The surface this antibody Fv covered on Wag31, a cell wall synthesis protein from Mycolicibacterium, ran from a short helix near the N-terminus, through an arginine-rich loop, and onto a neighbouring helix where acidic and aliphatic side chains lay together. All structures and binding outcomes here were computed, and none was measured.

Target sequence: MSDGPITADEVRVIRFSRPPVGKRGYREGDVDALVQRILDRLDGTGTLTSQQVREARFNKPDLFKRGYAEDEVDEFLDRVATTLERMDRR

Starting Fv: VH: EVQLVESGGGLVQPGGSLRLSCAASGFTDGIPVIHWVRQAPGKGLEWVAEFIIFDGKKYYADSVKGRFTISADTSKNTAYLQMNSLRAEDTAVYYCARPDLSGPKWRNGYGFAYWGQGTLVTVSS VL: DIQMTQSPSSLSASVGDRVTITCRASQSDDIWVAWYQQKPGKAPKLLIYSTSTLQSGVPSRFSGSRSGTDFTLTISSLQPEDFATYYCQQSYDVPLTFGQGTKVEIK

Folding the sequences together gives this model.
């Protein structure tokens, strides 16, 4: 796993696992929407900031859906926030 | 000009092993993600494995979990499928495939724009 | 796992016919579907990705659409080079899954 800045190409292929048995993660649609905003910013067509990423909150999934594993999403967003923080300092 | 070329197929006995290679050339982004897809003679397509090289995550179809290992050597732009404990039902043409990542959308909503020619694996006594 | 149930398994058609192939997904939310054409002895060729986006170099007679869990590939006027087997694929979640295929044969 690279510790360097996250790139648009890496974002395009990322997957999040389902949460452990008995747990419900983050609502897929909420995460998907933020990931698209991240990609737009990394491609130079959006305005998303590091602060907005760090402040993001996600609903629990709809009934009978598992969503995305929280730890994987959180780890990804930490990397994104760090990357955007460096871009915002320019 | 982009190209994927599989190699390493052949005849093997049940319980045996083979290693398939997928050499990538001409891709300006190297090999950021690779898939293996197989097709048994006269049958449909079956996804086998995915390797997302950026984060090291690997995913496998249930039919091959624990027996097959996907890997890559990015310095050679080559992906591999190590197939162990082979069974007759593993007989198939094996393709490597990947998406075109130049589009604006996130997610594997991209189809596999690039495929190799396939390499035949026959598992028979 | 998301299952893709493709129909019909085969069809016979004449040049100029409108051909429709359907895949039904076992789940209704946020599914991306690709469509492939395969001729004997060849690797599959991508026609449609993201449900309705035409791949570069693919003729405009091919189109993709969705209604609920039903995804449709349409060939508006079948050409001689279109006789082949067609597969849908969901690429939303692992394991990625293909439909069983539809063989389009000359009548």
């Amino acid at each position: 796993m690279s510790d360097g800045p996250i790139t648009a190409d890496e974002v395009r292929v990322i997957r999040f696992s389902r949460p452990p048995v008995g747990k419900r993660g983050y609502r897929e649609g909420d995460v998907d929407a933020l990931v698209q905003r991240i990609l737009d910013r990394l491609d130079g067509t959006g305005t998303l900031t590091s602060q907005q990423v760090r402040e993001a909150r996600f609903n629990k999934p709809d009934l009978f859906k598992r969503g995305y594993a929280e730890d994987e999403v959180d780890e990804f967003l930490d990397r994104v926030a760090t990357t955007l923080e460096r871009m915002d300092r320019r | 000009e982009v190209q994927l070329v599989e190699s390493g197929g052949g005849l093997v006995q049940p319980g045996g092993s083979l290693r398939l290679s997928c050499a990538a050339s001409g891709f300006t982004d190297g090999i950021p993600v690779i898939h293996w897809v197989r097709q048994a003679p006269g049958k449909g397509l079956e996804w086998v494995a995915e390797f997302i090289i950026f984060d090291g995550k690997k995913y496998y179809a249930d039919s091959v979990k624990g027996r097959f290992t996907i890997s890559a050597d990015t310095s050679k732009n080559t992906a591999y499928l190590q197939m162990n404990s082979l069974r007759a039902e593993d007989t198939a043409v094996y393709y490597c495939a990947r998406p075109d990542l130049s589009g604006p959308k996130w997610r594997n909503g991209y189809g596999f724009a690039y495929w190799g020619q396939g390499t035949l694996v026959t598992v028979s006594s | 796992d998301i299952q893709m149930t493709q129909s019909p398994s085969s069809l016979s058609a004449s040049v100029g016919d409108r051909v429709t192939i359907t895949c039904r997904a076992s789940q209704s939310d946020d599914i991306w579907v690709a469509w492939y054409q395969q001729k004997p002895g060849k690797a599959p060729k991508l026609l449609i990705y993201s449900t309705s986006t035409l791949q570069s170099g693919v003729p405009s007679r091919f189109s993709g659409s969705r209604s609920g869990t039903d995804f449709t590939l349409t060939i508006s006027s079948l050409q001689p080079e279109d006789f082949a087997t067609y597969y849908c694929q969901q690429s939303y979640d692992v394991p990625l899954t293909f439909g069983q295929g539809t063989k389009v044969e000359i009548k």

Numbering is sequential along each chain, with H: and L: marking the antibody's heavy and light chains; residues without a prefix belong to the target. In the starting model, CDR-H2 lay over Asp9, Glu10 and Val13, CDR-H3 reached across Arg12 to Asp32 and Val35, and both chains met Arg15. Each variant was built from the best design up to that point, the parent sequence, and compared with it.

The first variant combined H:W106L in CDR-H3 with L:Y92R in CDR-L3, and predicted binding went up. The tryptophan had lain against Val11, Arg12, Ile14, Asp32 and Val35 and hydrogen-bonded to the Val11 backbone, whereas leucine only grazed Arg12 and Gln36. Its neighbour H:Arg107, however, now leaned on Arg12 and bonded to the Ile14 backbone. L:Arg92 kept the tyrosine's backbone hydrogen bond to Arg15 and added a salt bridge to Glu28. Either the new charge pair or the rearranged loop could have supplied the gain, and both mutations entered the parent sequence.

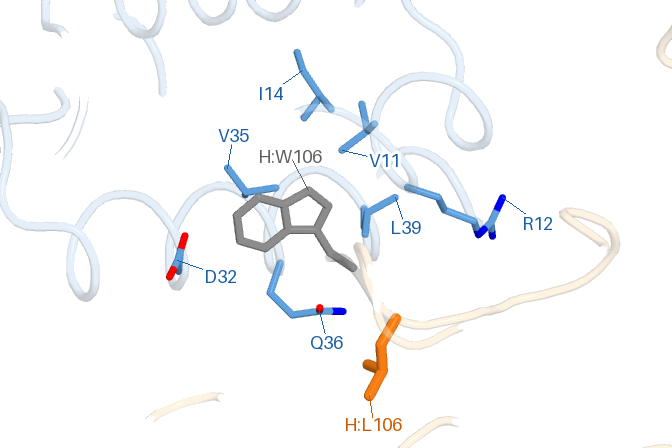
H:W106L near Val11, Arg12, Ile14, Asp32 and Val35, with the old side chain gray, the new one orange and target residues blue. These views use one predicted model apiece and draw its polar contacts as dashes; only those that persist from model to model count as bonds in the text.

With H:Y59I and L:S91R, the binder appeared much worse at engaging the target in the model, and could not be placed reliably. H:Tyr59 in CDR-H2 had rested against Arg15, and L:Ser91 in CDR-L3 had bonded to it through the backbone. Losing an aromatic face and bringing in a positive charge could each have made the site less hospitable to that arginine.

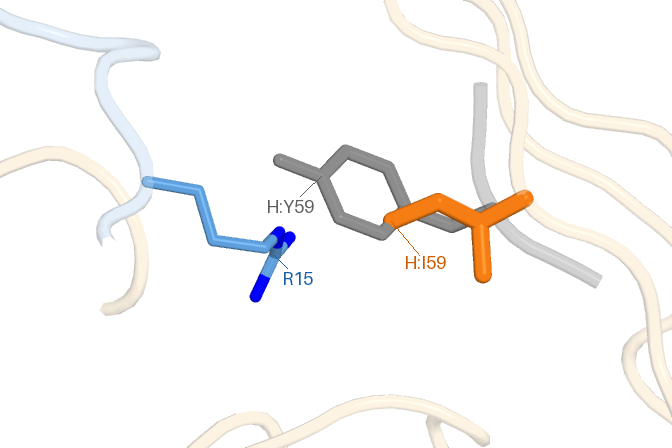
The H:Y59I site beside Arg15.

H:K57S with H:R107E loosened the predicted grip greatly, again leaving no trustworthy complex. H:Lys57 in CDR-H2 had paired with Glu72 and bonded to the Arg15 backbone, while H:Arg107 had paired with Asp32 and touched Arg12 and Val35. Serine could not replace the lysine's charge, and glutamate would probably have been repelled by Asp32.

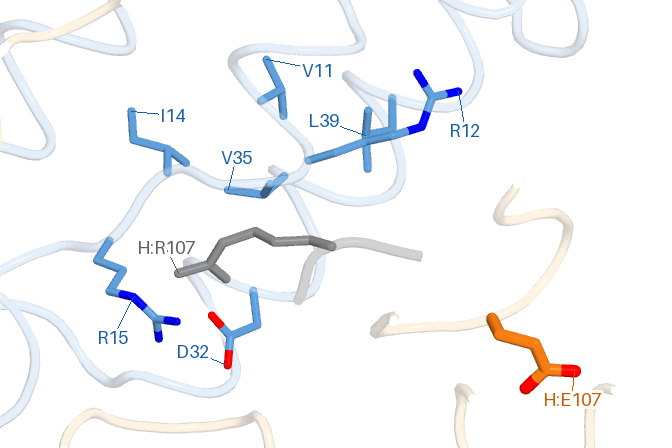
H:R107E, laid onto the parent's pose, with Arg12, Ile14, Asp32 and Val35.

For H:E50H alone, in CDR-H2, predicted binding moved down. Glutamate had formed a salt bridge with Arg15, which the largely neutral histidine only brushed. H:Ile52 also lost contact with that arginine, although H:Asn108 moved against it. This single change suggested that Arg15 was better served by a negative partner.

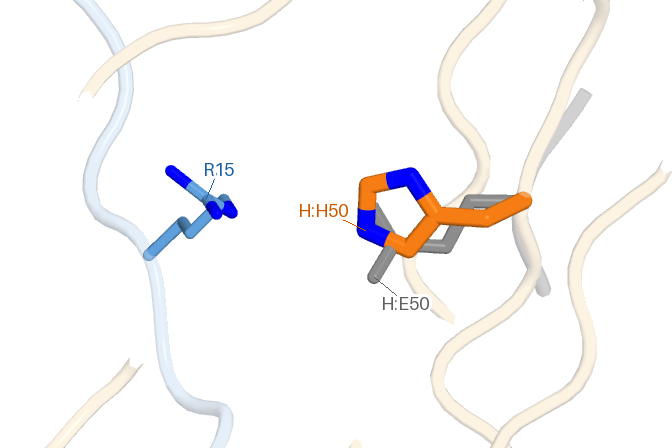
H:E50H beside Arg15.

H:R107Y together with L:S91T left the modelled binder about as good as before. Tyrosine gave up the Asp32 salt bridge but spread over Arg12, Ile14, Asp32 and Val35, keeping the bond to the Ile14 backbone and adding one from its own backbone to Gln36. Threonine lost the serine's backbone bond to Arg15, and H:Lys105 lost its bond to Arg12. Gains and losses may have cancelled, and the parent sequence was retained.

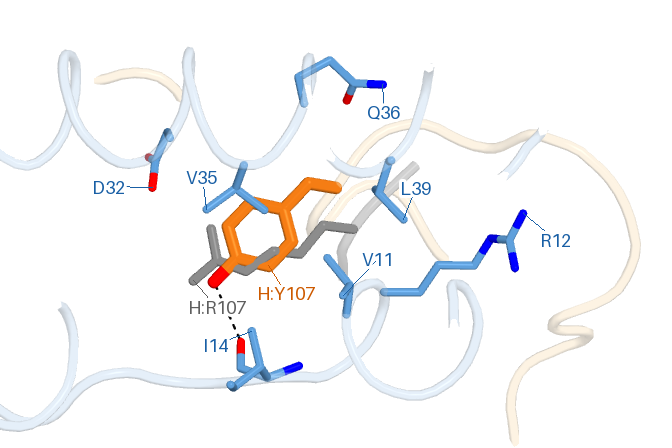
H:R107Y among Arg12, Ile14, Asp32, Val35 and Gln36.

Pairing H:R107Y with H:K105Y tightened the computed grip. H:Tyr107 again covered Ile14, Asp32 and Val35. H:Tyr105 lay against Arg12, where the lysine had offered a backbone hydrogen bond, and H:Tyr110 gained a bond to Arg15. Replacing positive side chains near Arg12 with aromatic rings plausibly eased repulsion and buried more surface. The difference from the previous variant could have come from H:K105Y, from keeping L:Ser91, or both. The two tyrosines were carried forward.

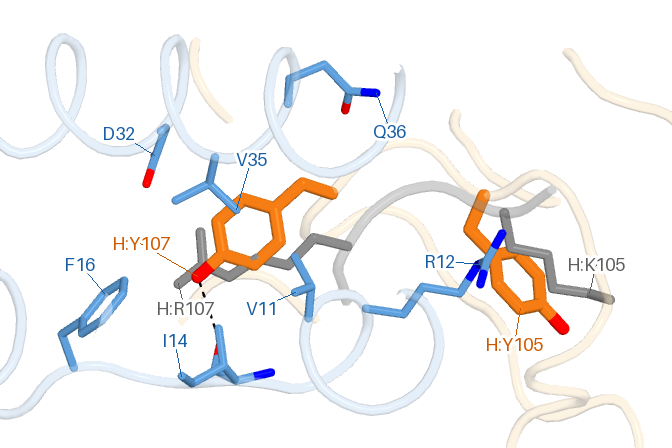
H:K105Y and H:R107Y with Arg12, Ile14, Asp32, Val35 and Gln36.

H:I53M and H:D55M, both in CDR-H2, sent predicted binding sharply down. H:Met53 lost the isoleucine's faint contact with Met1, while H:Met55 settled against Ile14, which the aspartate had only skimmed. H:Lys57 lost its bond to the Arg15 backbone, though H:Leu101 regained Val13 and L:Asp29 paired with Lys65. These modest exchanges did not explain so large a fall.

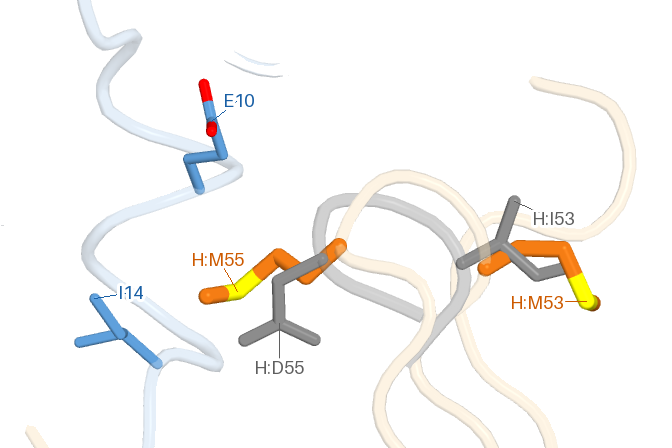
H:I53M and H:D55M near Glu10 and Ile14.

H:Y59E with H:Y107S appeared to leave a far poorer binder, modelled in a different position on the target. Glutamate did not maintain the tyrosine's contact with Arg15, despite its complementary charge. Serine bonded to Tyr68 but gave up Ile14, Asp32 and Val35, and H:Glu50 and H:Lys57 also lost contacts with Arg15. Both rings may have helped seat the antibody, though their contributions could not be separated.

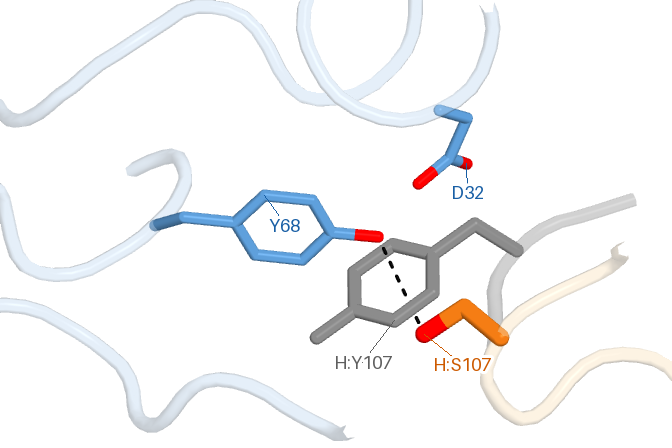
H:Y107S with Asp32 and Tyr68, the parent binder laid onto the variant's pose.

The predicted grip of the variant carrying H:D55N, H:Y110I and L:D30N neither tightened nor loosened appreciably. H:Asn55 grazed Met1 and Glu10 instead of Ile14, and L:Asn30 in CDR-L1 remained peripheral, near Gly29 and Asp32. H:Ile110 traded the tyrosine's hydrogen bond to Arg15 for contact with Arg12. H:Lys57 again lost its bond to the Arg15 backbone, so that loss alone seemed an unlikely cause of the methionine variant's fall. None of these mutations was kept.

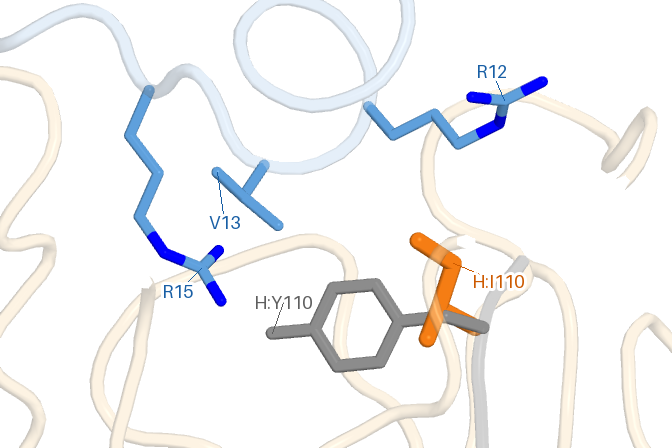
H:Y110I with Arg12, Val13 and Arg15.

H:N108K, a single mutation in CDR-H3, raised predicted binding. Asparagine had only just reached Asp32 and Tyr68, whereas the longer, charged lysine formed a salt bridge with the former and a hydrogen bond with the latter. This apparently outweighed some lost contact between Arg15 and both H:Glu50 and L:Ser91. Asp32 thus regained the positive partner it had lost at position H:107, and the lysine joined the parent sequence.

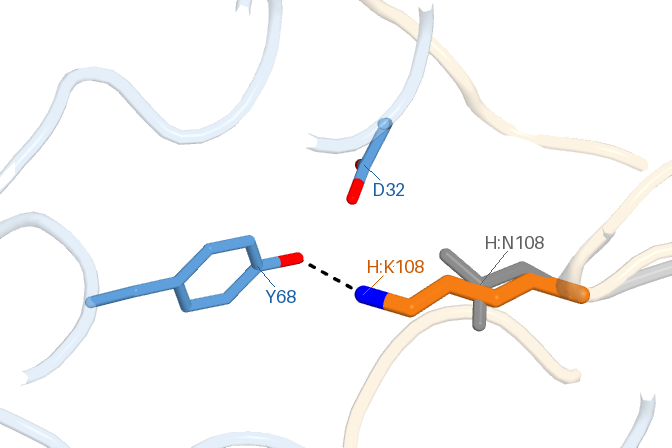
H:N108K with Asp32 and Tyr68.

H:L101F, H:Y110R and L:D93P made the binder look far weaker in the model, with no dependable docking. H:Leu101 in CDR-H3 had touched Asp9 and bonded through its backbone to Arg12, H:Tyr110 had bonded to Arg15, and L:Asp93 in CDR-L3 had paired with Arg18. An arginine near Arg12 and Arg15 risked repulsion, while proline removed a charge partner and constrained the backbone. The bulkier phenylalanine could also have contributed.

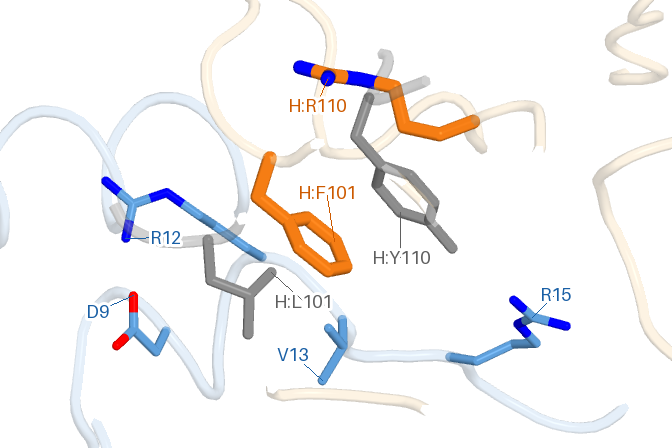
H:L101F and H:Y110R with Asp9, Arg12, Val13 and Arg15.

H:F54W, H:L101I and L:D93G greatly slackened the computed hold. In CDR-H2, tryptophan kept the phenylalanine's contacts with Asp9 and Glu10 but lost Val13, which H:Val33 picked up. H:Ile101 reproduced the leucine's contacts, while glycine gave up the Arg18 salt bridge. Both variants lacking L:Asp93 had now fared badly, consistent with a useful charge pair, but both had also altered H:Leu101.

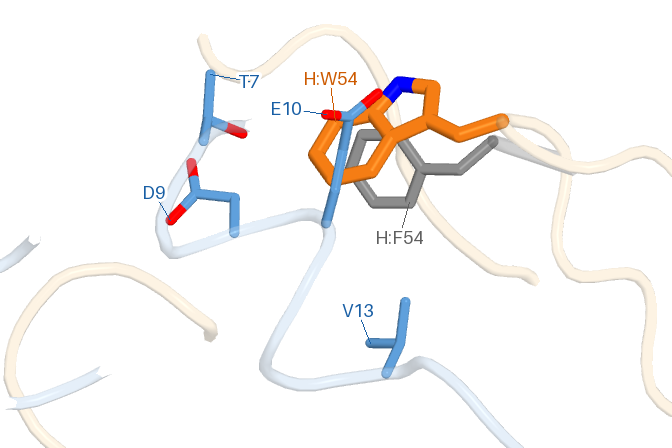
H:F54W with Thr7, Asp9, Glu10 and Val13.

With H:V33A and H:P99L, predicted binding dropped steeply and no reliable complex emerged. H:Val33 in CDR-H1 had only lightly touched Val13 in the parent, and H:Pro99 at the base of CDR-H3 had no persistent contact. Direct contacts therefore explained little; these residues may instead have supported the shapes of the loops.

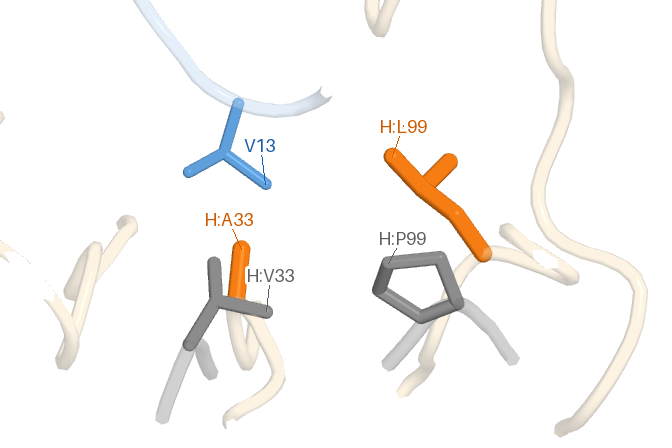
H:V33A and H:P99L with Val13.

H:P104Y and H:Y107H also appeared to leave the binder much less able to bind, and its modelled placement was uncertain. The proline had merely skirted Arg12 but may have held a turn in CDR-H3. H:Tyr107 had covered Ile14, Asp32, Val35 and Leu39, a partly hydrophobic patch that the smaller, more polar histidine would probably have filled less well.

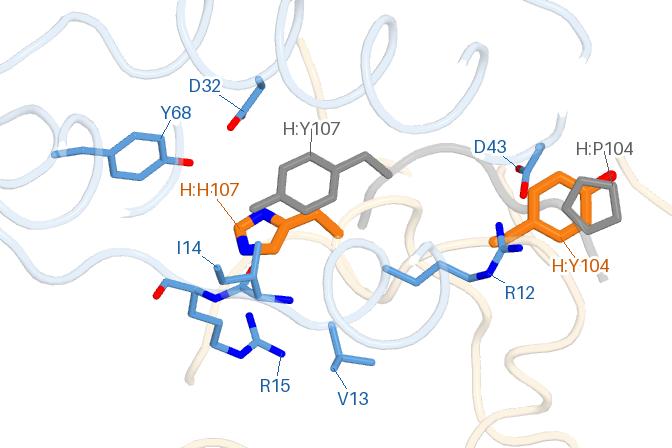
H:P104Y and H:Y107H, laid onto the parent's pose, with Arg12, Ile14, Arg15 and Asp32.

H:G103N, H:Y110D and L:D29V firmed up the predicted grip. H:Asn103 only grazed Arg12, as glycine had, H:Asp110 lost the tyrosine's bond to Arg15, and position L:29 in CDR-L1 made no lasting contact before or after. Nearby, H:Glu50 regained its packing against Arg15, H:Leu106 closed on Arg12, and H:Tyr107 exchanged its Ile14 and Gln36 contacts for a hydrogen bond to Asp32. The benefit thus seemed indirect, perhaps from a resettled CDR-H3 or from negative charge near the target's arginines. All three mutations were carried forward.

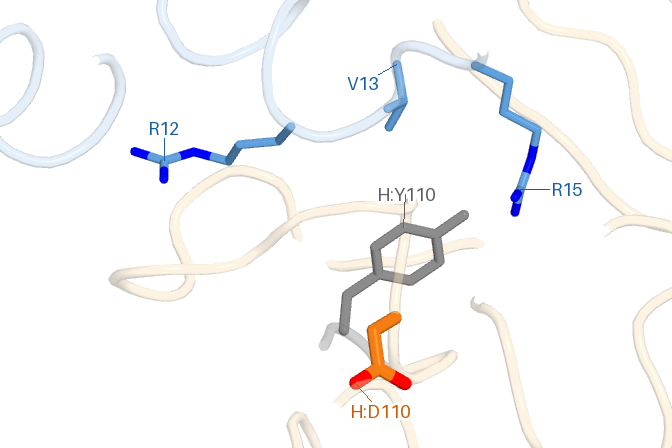
H:Y110D with Arg12, Val13 and Arg15.

L:D30N with L:W32Y, both in CDR-L1, took predicted binding a long way down. Position L:30 stayed clear of the target. The tryptophan had lain across Asp32 and Gln36, but tyrosine only brushed Asp32, and CDR-H3 rearranged, losing the bond from H:Tyr107 to Asp32. Since L:D30N had been tolerated in an earlier combination, the smaller ring was the likelier cause. The parent sequence stood.

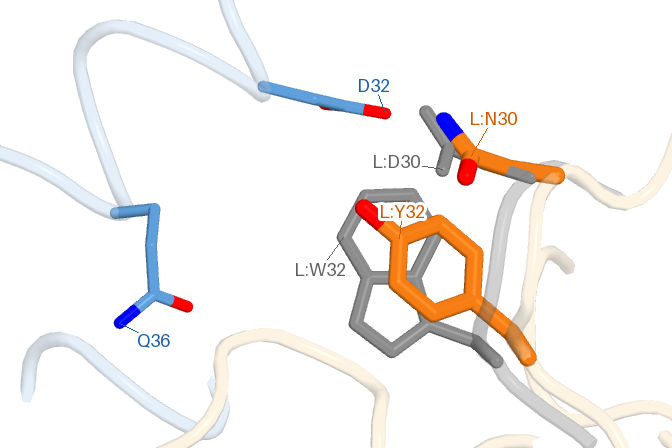
L:D30N and L:W32Y with Asp32 and Gln36.

The best design overall therefore carried H:G103N, H:K105Y, H:W106L, H:R107Y, H:N108K, H:Y110D, L:D29V and L:Y92R. It was predicted to bind far better than the starting Fv, with a confidently modelled interface.

Final Fv: VH: EVQLVESGGGLVQPGGSLRLSCAASGFTDGIPVIHWVRQAPGKGLEWVAEFIIFDGKKYYADSVKGRFTISADTSKNTAYLQMNSLRAEDTAVYYCARPDLSNPYLYKGDGFAYWGQGTLVTVSS VL: DIQMTQSPSSLSASVGDRVTITCRASQSVDIWVAWYQQKPGKAPKLLIYSTSTLQSGVPSRFSGSRSGTDFTLTISSLQPEDFATYYCQQSRDVPLTFGQGTKVEIK

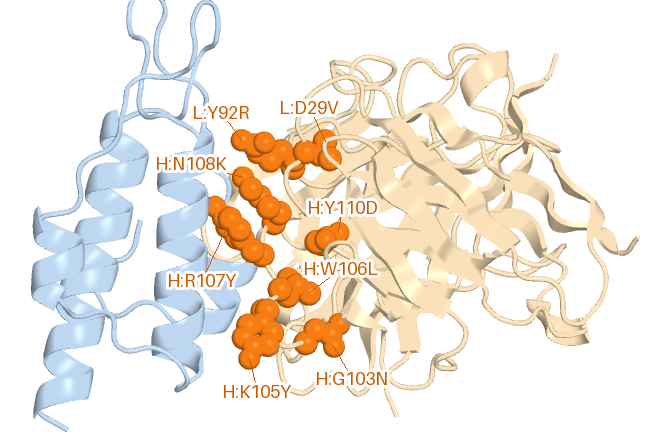
The whole final complex, with the target pale blue, the binder pale orange and side chains that differ from the start shown as orange spheres.

Taken together, the predictions favored matching each part of this surface with its own chemistry. Around Arg15, they favored an acid at H:50, with H:Tyr59, H:Ile52 and L:Val94 enclosing the side chain. On the acidic helix, they favored lysine at H:108, reaching Asp32 and Tyr68, and arginine at L:92, reaching Glu28 and Asp32. Large rings completed that side, with H:Tyr107 over Asp32 and Val35 and L:Trp32 over Asp32 and Gln36. The best design also kept H:Phe54 against Asp9, Glu10 and Val13, CDR-H3 backbone bonds to Arg12, and the salt bridges from H:Lys57 to Glu72 and L:Asp93 to Arg18.

The predictions disfavored removing the acid beside Arg15, adding positive charge close to that arginine, placing an acid against Asp32, shrinking the interface rings and replacing the CDR-H3 prolines. Only the preferences at H:50 and H:108 rested on single mutations; the rest were inferred from combinations and from the modelled contacts.